A helical minibinder against glutaredoxin

The starting design is an 89-residue minibinder that rests its first and third helices against glutaredoxin. All structures and binding effects here are computed, and only experiments could confirm them.

Target sequence: MKAVVYSRDNCQWCDRVRQLFKSVDIKYIEYKYGVDYTKQEFQQEFGCDATFPQIQIDNKHIGGCKDTLHYLKTKNLI

Starting design: QVTEKDLRKAMRALRRAQVGNEDDNKKALALIRRMMKNIVRFKRQKKRNGEGLSKKERTLIKRMMKIMLKIAEFHGFSKEEVEKIFKKL

Predicted complex (target, then binder):
């Protein structure tokens, strides 16, 4: 199971997702806003109302931190 | 002919592809090589037209290289393997 995290600086929910993935030993790539992608690219990928973070797992868009917790629970990983 | 739009499309595809449910180093390497080929073609095109790379274009290429490096490190490629890939630039 492999994940991608689209994050930003000063983001509590981004911190929680990092902690979550580390606690369950899920490998992830992190892309940071302003360094690895622009606002336009983020909105093109996730919609104009999207918030941080956005998580993808195994090539599937999961959503934010709460969606990720739910997904991992349905997979019996937490 | 490779455009800036083509490079941006390829970069988006590269970011998405590394999250697949396959842990295949060959697939990751193939995507990186494809991206490199696109960058090289774009640079050659500019040179043939007597054009330099704009600041925007240089920044885009740097971002593409950073993403390729992140993917290479995630899939466990050594620094030497990555440098060999990038020598074509």

On the binder's first helix, R8 forms a salt bridge with target E41, R12 and R16 pair with target E45, R15 hydrogen-bonds to target Y6 and lies against Y31, and V19 touches target V4 and N59. On the third helix, R63 pairs with target E41, I67 meets target Y31, K70 bonds to target D36 and the E30 backbone, and F74 covers target K2, K27, Y28 and I29.

In the first round, K to S at position 66 with I to V at position 67 is predicted to be favorable for binding. Binder K66 had no steady contact, whereas serine hydrogen-bonds to target D36. Valine keeps isoleucine's contact with target Y31 and adds D36. Shorter side chains may let the third helix settle against this loop, although the R8 salt bridge is lost. The pair carries forward as the running best.

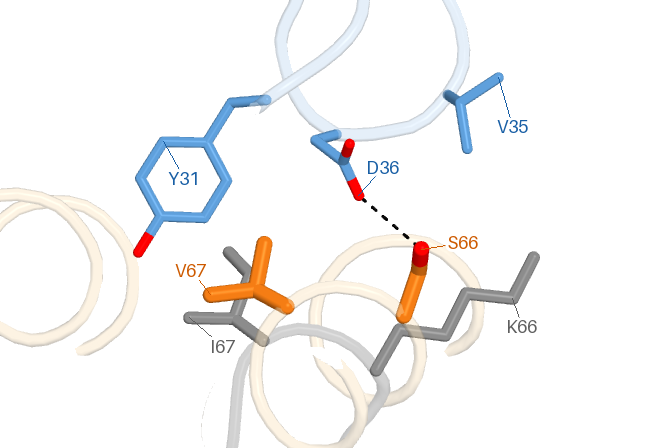
Binder positions 66 (K to S) and 67 (I to V) beside target Y31, V35 and D36, with old side chains gray, new ones orange and target residues blue. Throughout, dashed lines are the polar contacts of just the one model drawn; a bond that most other predictions lack is treated as absent in the text.

If V to L at position 19 and M to V at position 36 go ahead, the running best is expected to be outperformed. Binder V19 by now only grazes target K2. The longer leucine reaches target V4, Q56 and N59 and gains a backbone hydrogen bond with N59. Binder position 36, in the second helix, has no steady contact either way, so leucine is the likelier cause, though it is not tested alone. Both mutations are kept.

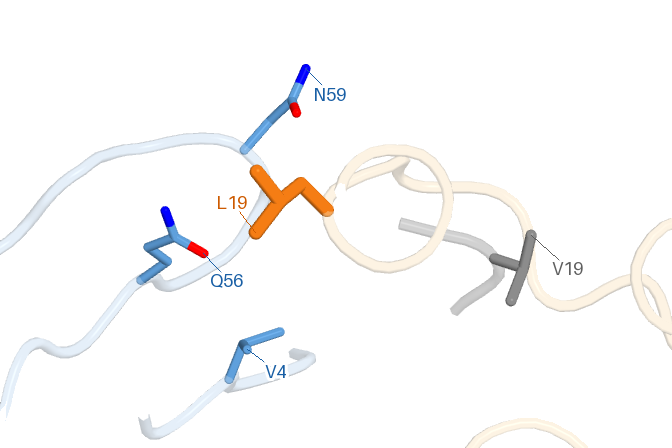
V to L at position 19 near target V4, Q56 and N59, with the old binder laid onto the new pose.

For R to S at position 8 with G to Q at position 20, the predicted binding verdict is a decline. Serine gives up a faint contact with target E41, and glutamine, in a binder loop, only brushes target N59. These small changes do not explain the loss, and the pair is dropped.

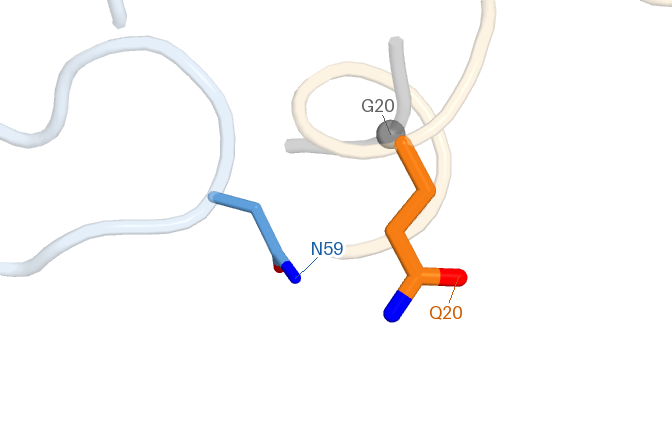
G to Q at position 20 beside target N59.

Engineered into the running best, R to S at position 8 and Q to A at position 18 are predicted to leave binding about the same. Serine again makes no steady contact. Alanine trades glutamine's glancing contacts for packing on target I29, while binder L19 loses its backbone bond. Gain and loss may cancel, and the running best stands.

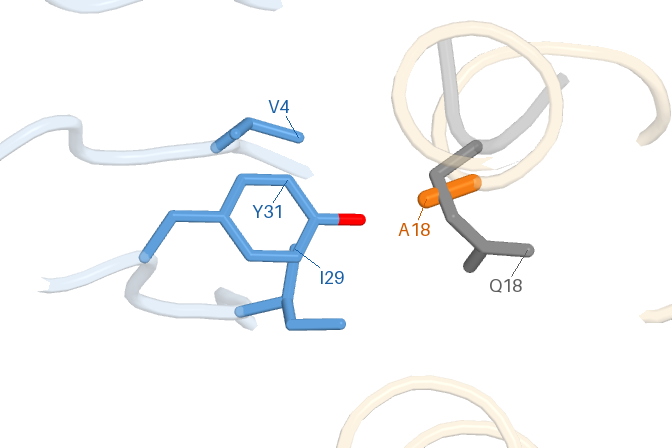
Q to A at position 18 among target V4, I29 and Y31.

R to Y at position 15 with S to W at position 66 is predicted to be strongly unfavorable, leaving no reliable pose. The pair removes the side chains that hydrogen-bond to target Y6 and D36. Bulky rings may fit poorly in their place, but the blame cannot be divided. Neither is kept.

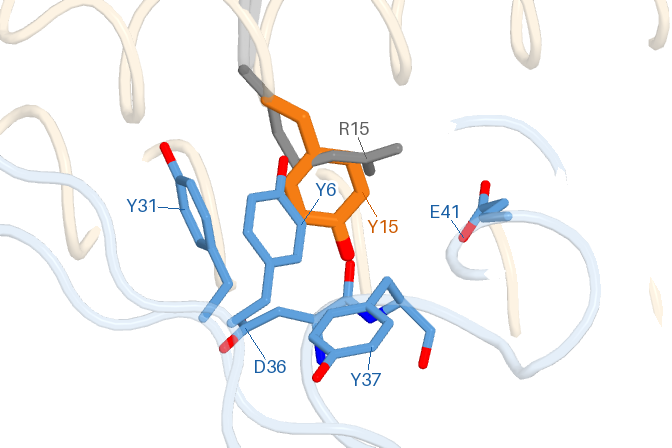
R to Y at position 15 near target Y6, Y31, D36, Y37 and E41, with the variant laid onto the earlier pose.

With K to Q at position 5 and H to F at position 75, the running best is expected to be roughly matched, and it stays. Binder position 5 has no steady contact, and either ring at 75 merely skims target K2, suggesting that both sites are peripheral.

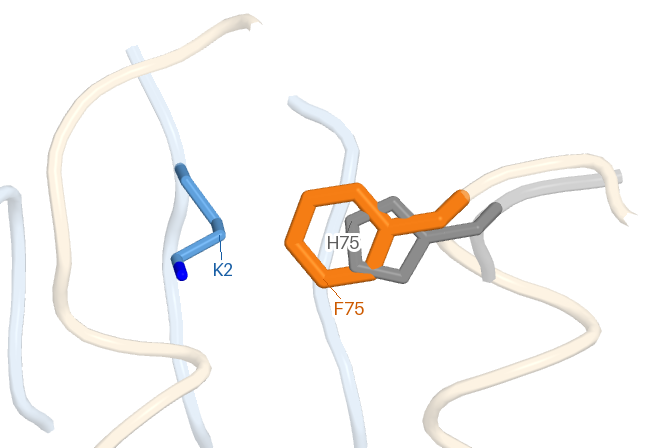
H to F at position 75 beside target K2.

For R to D at position 12 with K to N at position 70, the predicted verdict is much worse binding, with no dependable pose. Aspartate puts a negative charge where arginine paired with target E45. Asparagine lacks the charge and reach that lysine offered target D36. Either loss could matter, and both mutations are discarded.

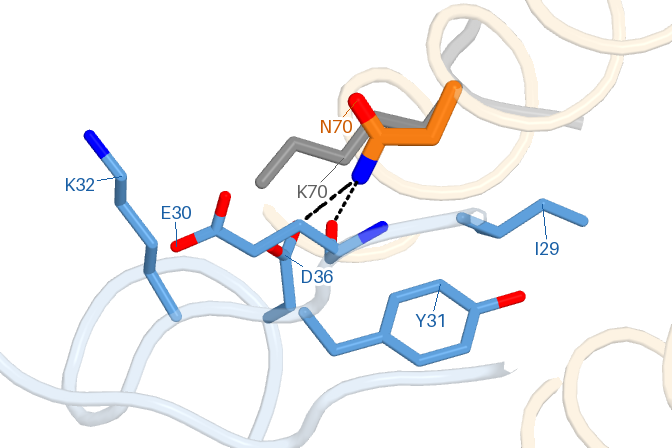
K to N at position 70 among target I29, E30, Y31, K32 and D36.

Introduced together, K to Q at position 5 and G to Q at position 20 are predicted to preserve binding. Binder position 5 stays out of contact. Q20 now touches target N59 and hydrogen-bonds to it through its backbone, while binder K70 slips off target Y31. Glutamine at 20 thus appears tolerable in this pairing, but the running best is unchanged.

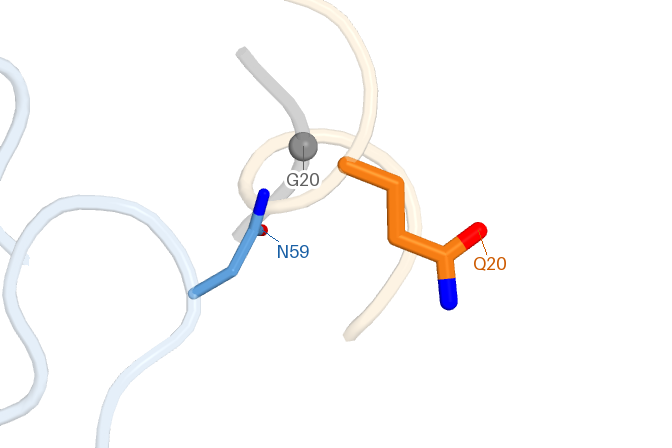
G to Q at position 20 next to target N59.

R to Y at position 15 with V to L at position 67 is predicted to be highly unfavorable. Tyrosine touches target Y31 and D36 and bonds to the D36 backbone, but abandons arginine's hydrogen bond to Y6. Leucine keeps Y31 and loses D36, and binder S66 also loses its bond to D36. The larger residues may displace the third helix from this loop. The pair is set aside.

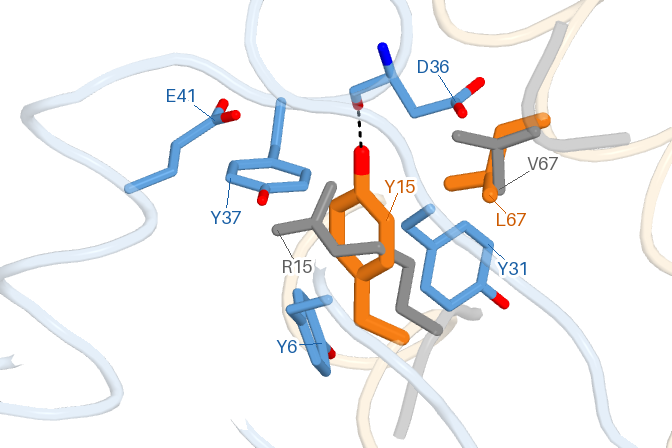
R to Y at position 15 and V to L at position 67 near target Y6, Y31, D36, Y37 and E41.

If L to F at position 19 and K to Y at position 70 go ahead, the running best is expected to remain far the better binder. No trustworthy pose emerges. Phenylalanine may be too broad for leucine's place on target V4, Q56 and N59, and tyrosine cannot replace lysine's salt bridge with target D36.

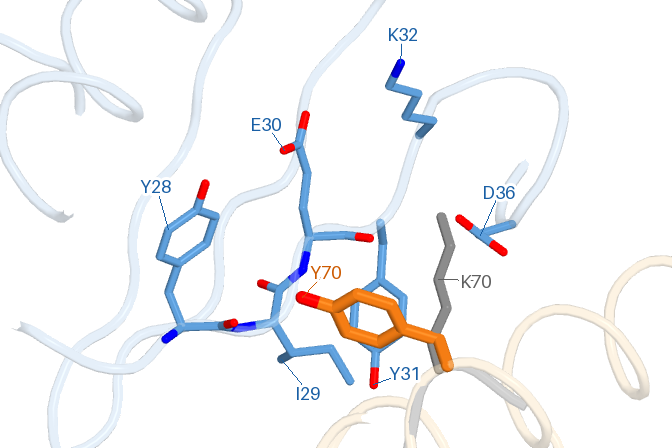
K to Y at position 70 near target Y28 to K32 and D36, with the variant laid onto the earlier pose.

For I to V at position 71 with F to R at position 74, the predicted verdict is weaker binding, so neither is retained. Binder position 71 makes only light contact either way. F74 spreads over target K2, K27, Y28 and I29, whereas arginine keeps only I29. A positive charge probably suits this lysine-flanked patch less than a flat ring does.

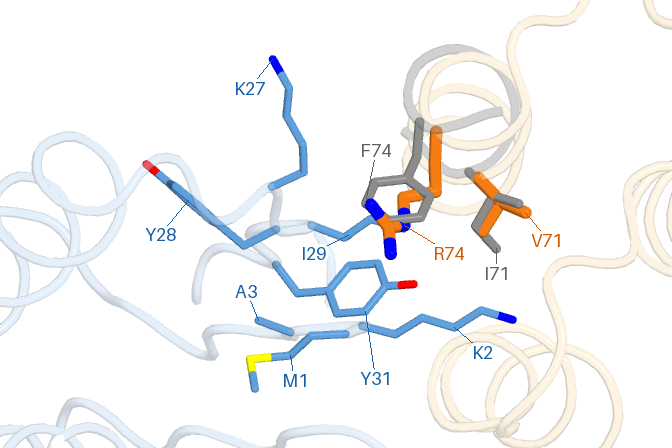
F to R at position 74 and I to V at position 71 near target M1 to A3, K27 to I29 and Y31.

Built into the running best, E to D at position 22, K to E at position 70 and F to M at position 74 are predicted to loosen binding greatly, and no pose is well defined. Binder E22 used its backbone to bond to target K2, which aspartate could also do. Likelier culprits are the negative charge facing target D36 and the missing ring at 74. All are dropped.

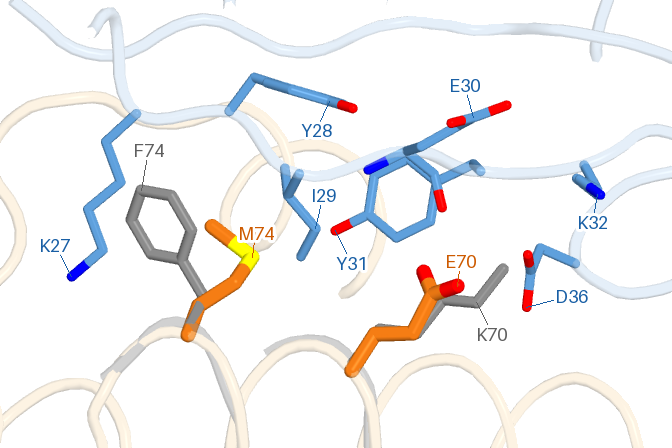
K to E at position 70 and F to M at position 74 near target K27 to K32 and D36, with the variant laid onto the earlier pose.

The combination of Q to A at position 18, I to V at position 71 and H to F at position 75 is predicted to be favorable. Alanine again rests on target I29, while the other two sites stay marginal. Binder R15 gains a backbone hydrogen bond to target Y31, but binder V67 and K70 leave that ring and L19 loses its backbone bond. Each mutation appeared earlier in a pair that brought no gain, and the contacts do not clearly explain the difference. This becomes the running best.

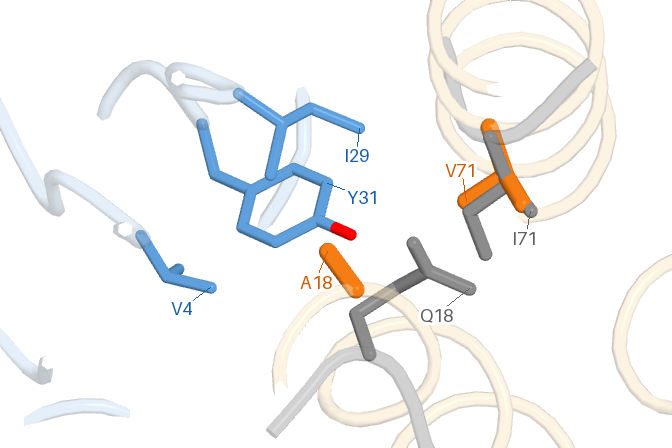
Q to A at position 18 and I to V at position 71 near target V4, I29 and Y31.

With A to Q at position 10 and D to A at position 24, the running best is expected to be surpassed. Binder position 10 has no steady contact, and alanine at 24, in the second helix, just begins to brush target K2. The effect may be indirect, since binder L19 extends to target A3 and I57 and V67 regains target Y31. Both mutations carry forward.

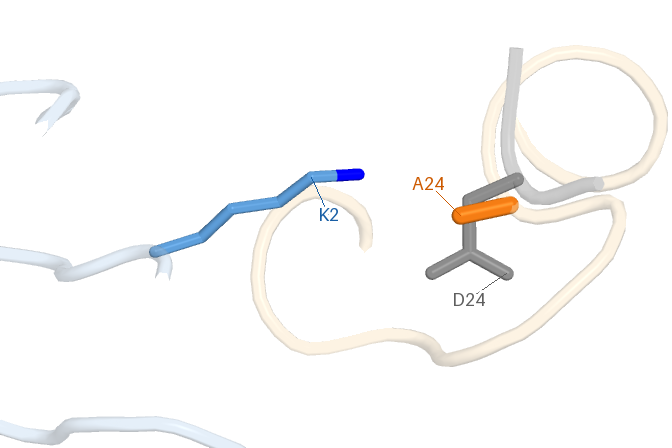
D to A at position 24 beside target K2.

For R to Y at position 12, L to E at position 19 and R to I at position 63, the predicted verdict is poorer binding. Tyrosine touches target E45 without arginine's salt bridge. Glutamate bonds to the target N59 backbone but loses leucine's contacts with A3 and I57. Isoleucine meets target D36 in place of V35, Y37 and T38. A restored salt bridge from binder R8 to target E41 apparently cannot compensate, and the running best holds.

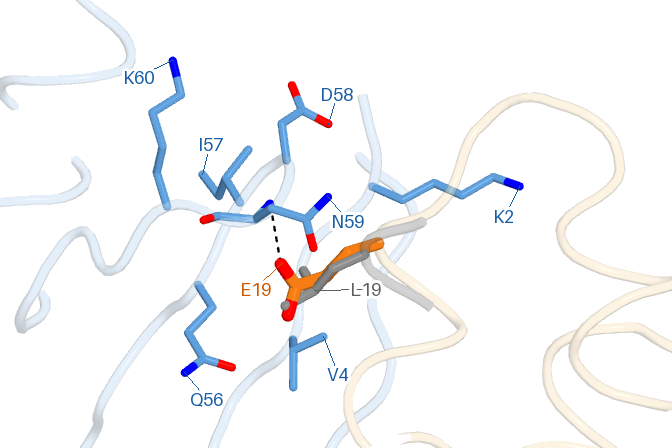
L to E at position 19 near target K2, V4 and Q56 to K60.

Placed in the running best, R to H at position 63, S to M at position 66 and V to F at position 67 are predicted to weaken binding sharply, with no credible pose. Histidine lacks arginine's reach along target V35, Y37 and T38, methionine removes the hydroxyl that bonded to D36, and phenylalanine may crowd Y31. None is kept.

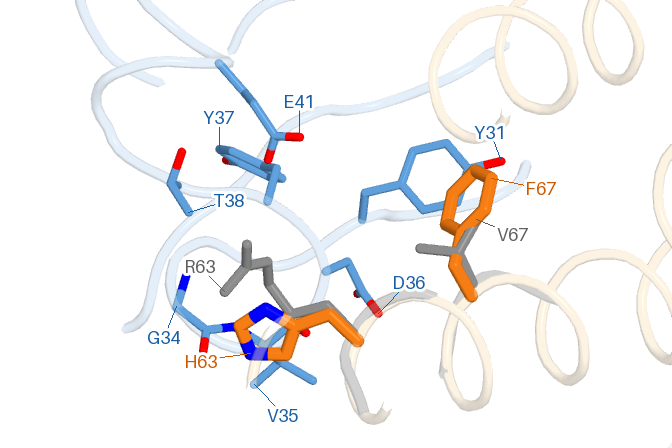
R to H at position 63 and V to F at position 67 near target Y31, G34 to T38 and E41, with the variant laid onto the earlier pose.

The best design overall comes from the fourteenth round. It has a confidently modelled interface and is predicted to bind far better than the start.

Final design: QVTEKDLRKQMRALRRAALGNEDANKKALALIRRMVKNIVRFKRQKKRNGEGLSKKERTLIKRMMSVMLKVAEFFGFSKEEVEKIFKKL

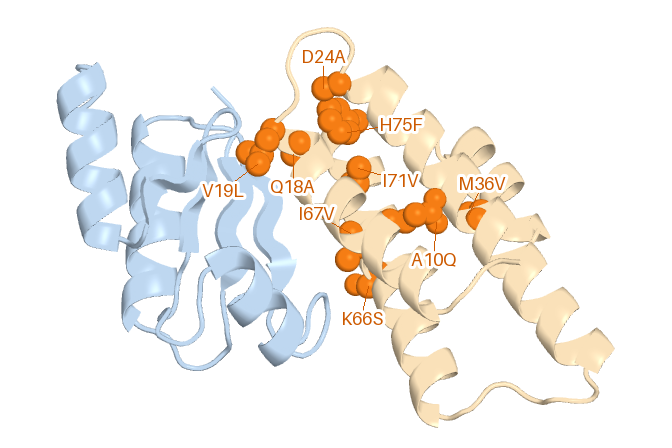
The whole final complex, with the target pale blue, the binder pale orange and side chains that differ from the start as orange spheres.

Because mutations came in groups, preferences at single positions are inferences. On the binder's first helix, the predictions favor arginines at 12 and 16 for target E45, arginine at 15 for target Y6, Y31 and E41, and leucine at 19 for the patch around target V4 and I57. On the third helix, they favor a long arginine at 63 along target V35, Y37 and T38, small serine and valine at 66 and 67 beside target D36, lysine at 70 to pair with that aspartate, and phenylalanine at 74 over target K27 to I29. They weigh against acidic residues at binder positions 12, 19 and 70, tyrosine at 15, bulk at 66 and 67, and loss of the lysine at 70 or the ring at 74.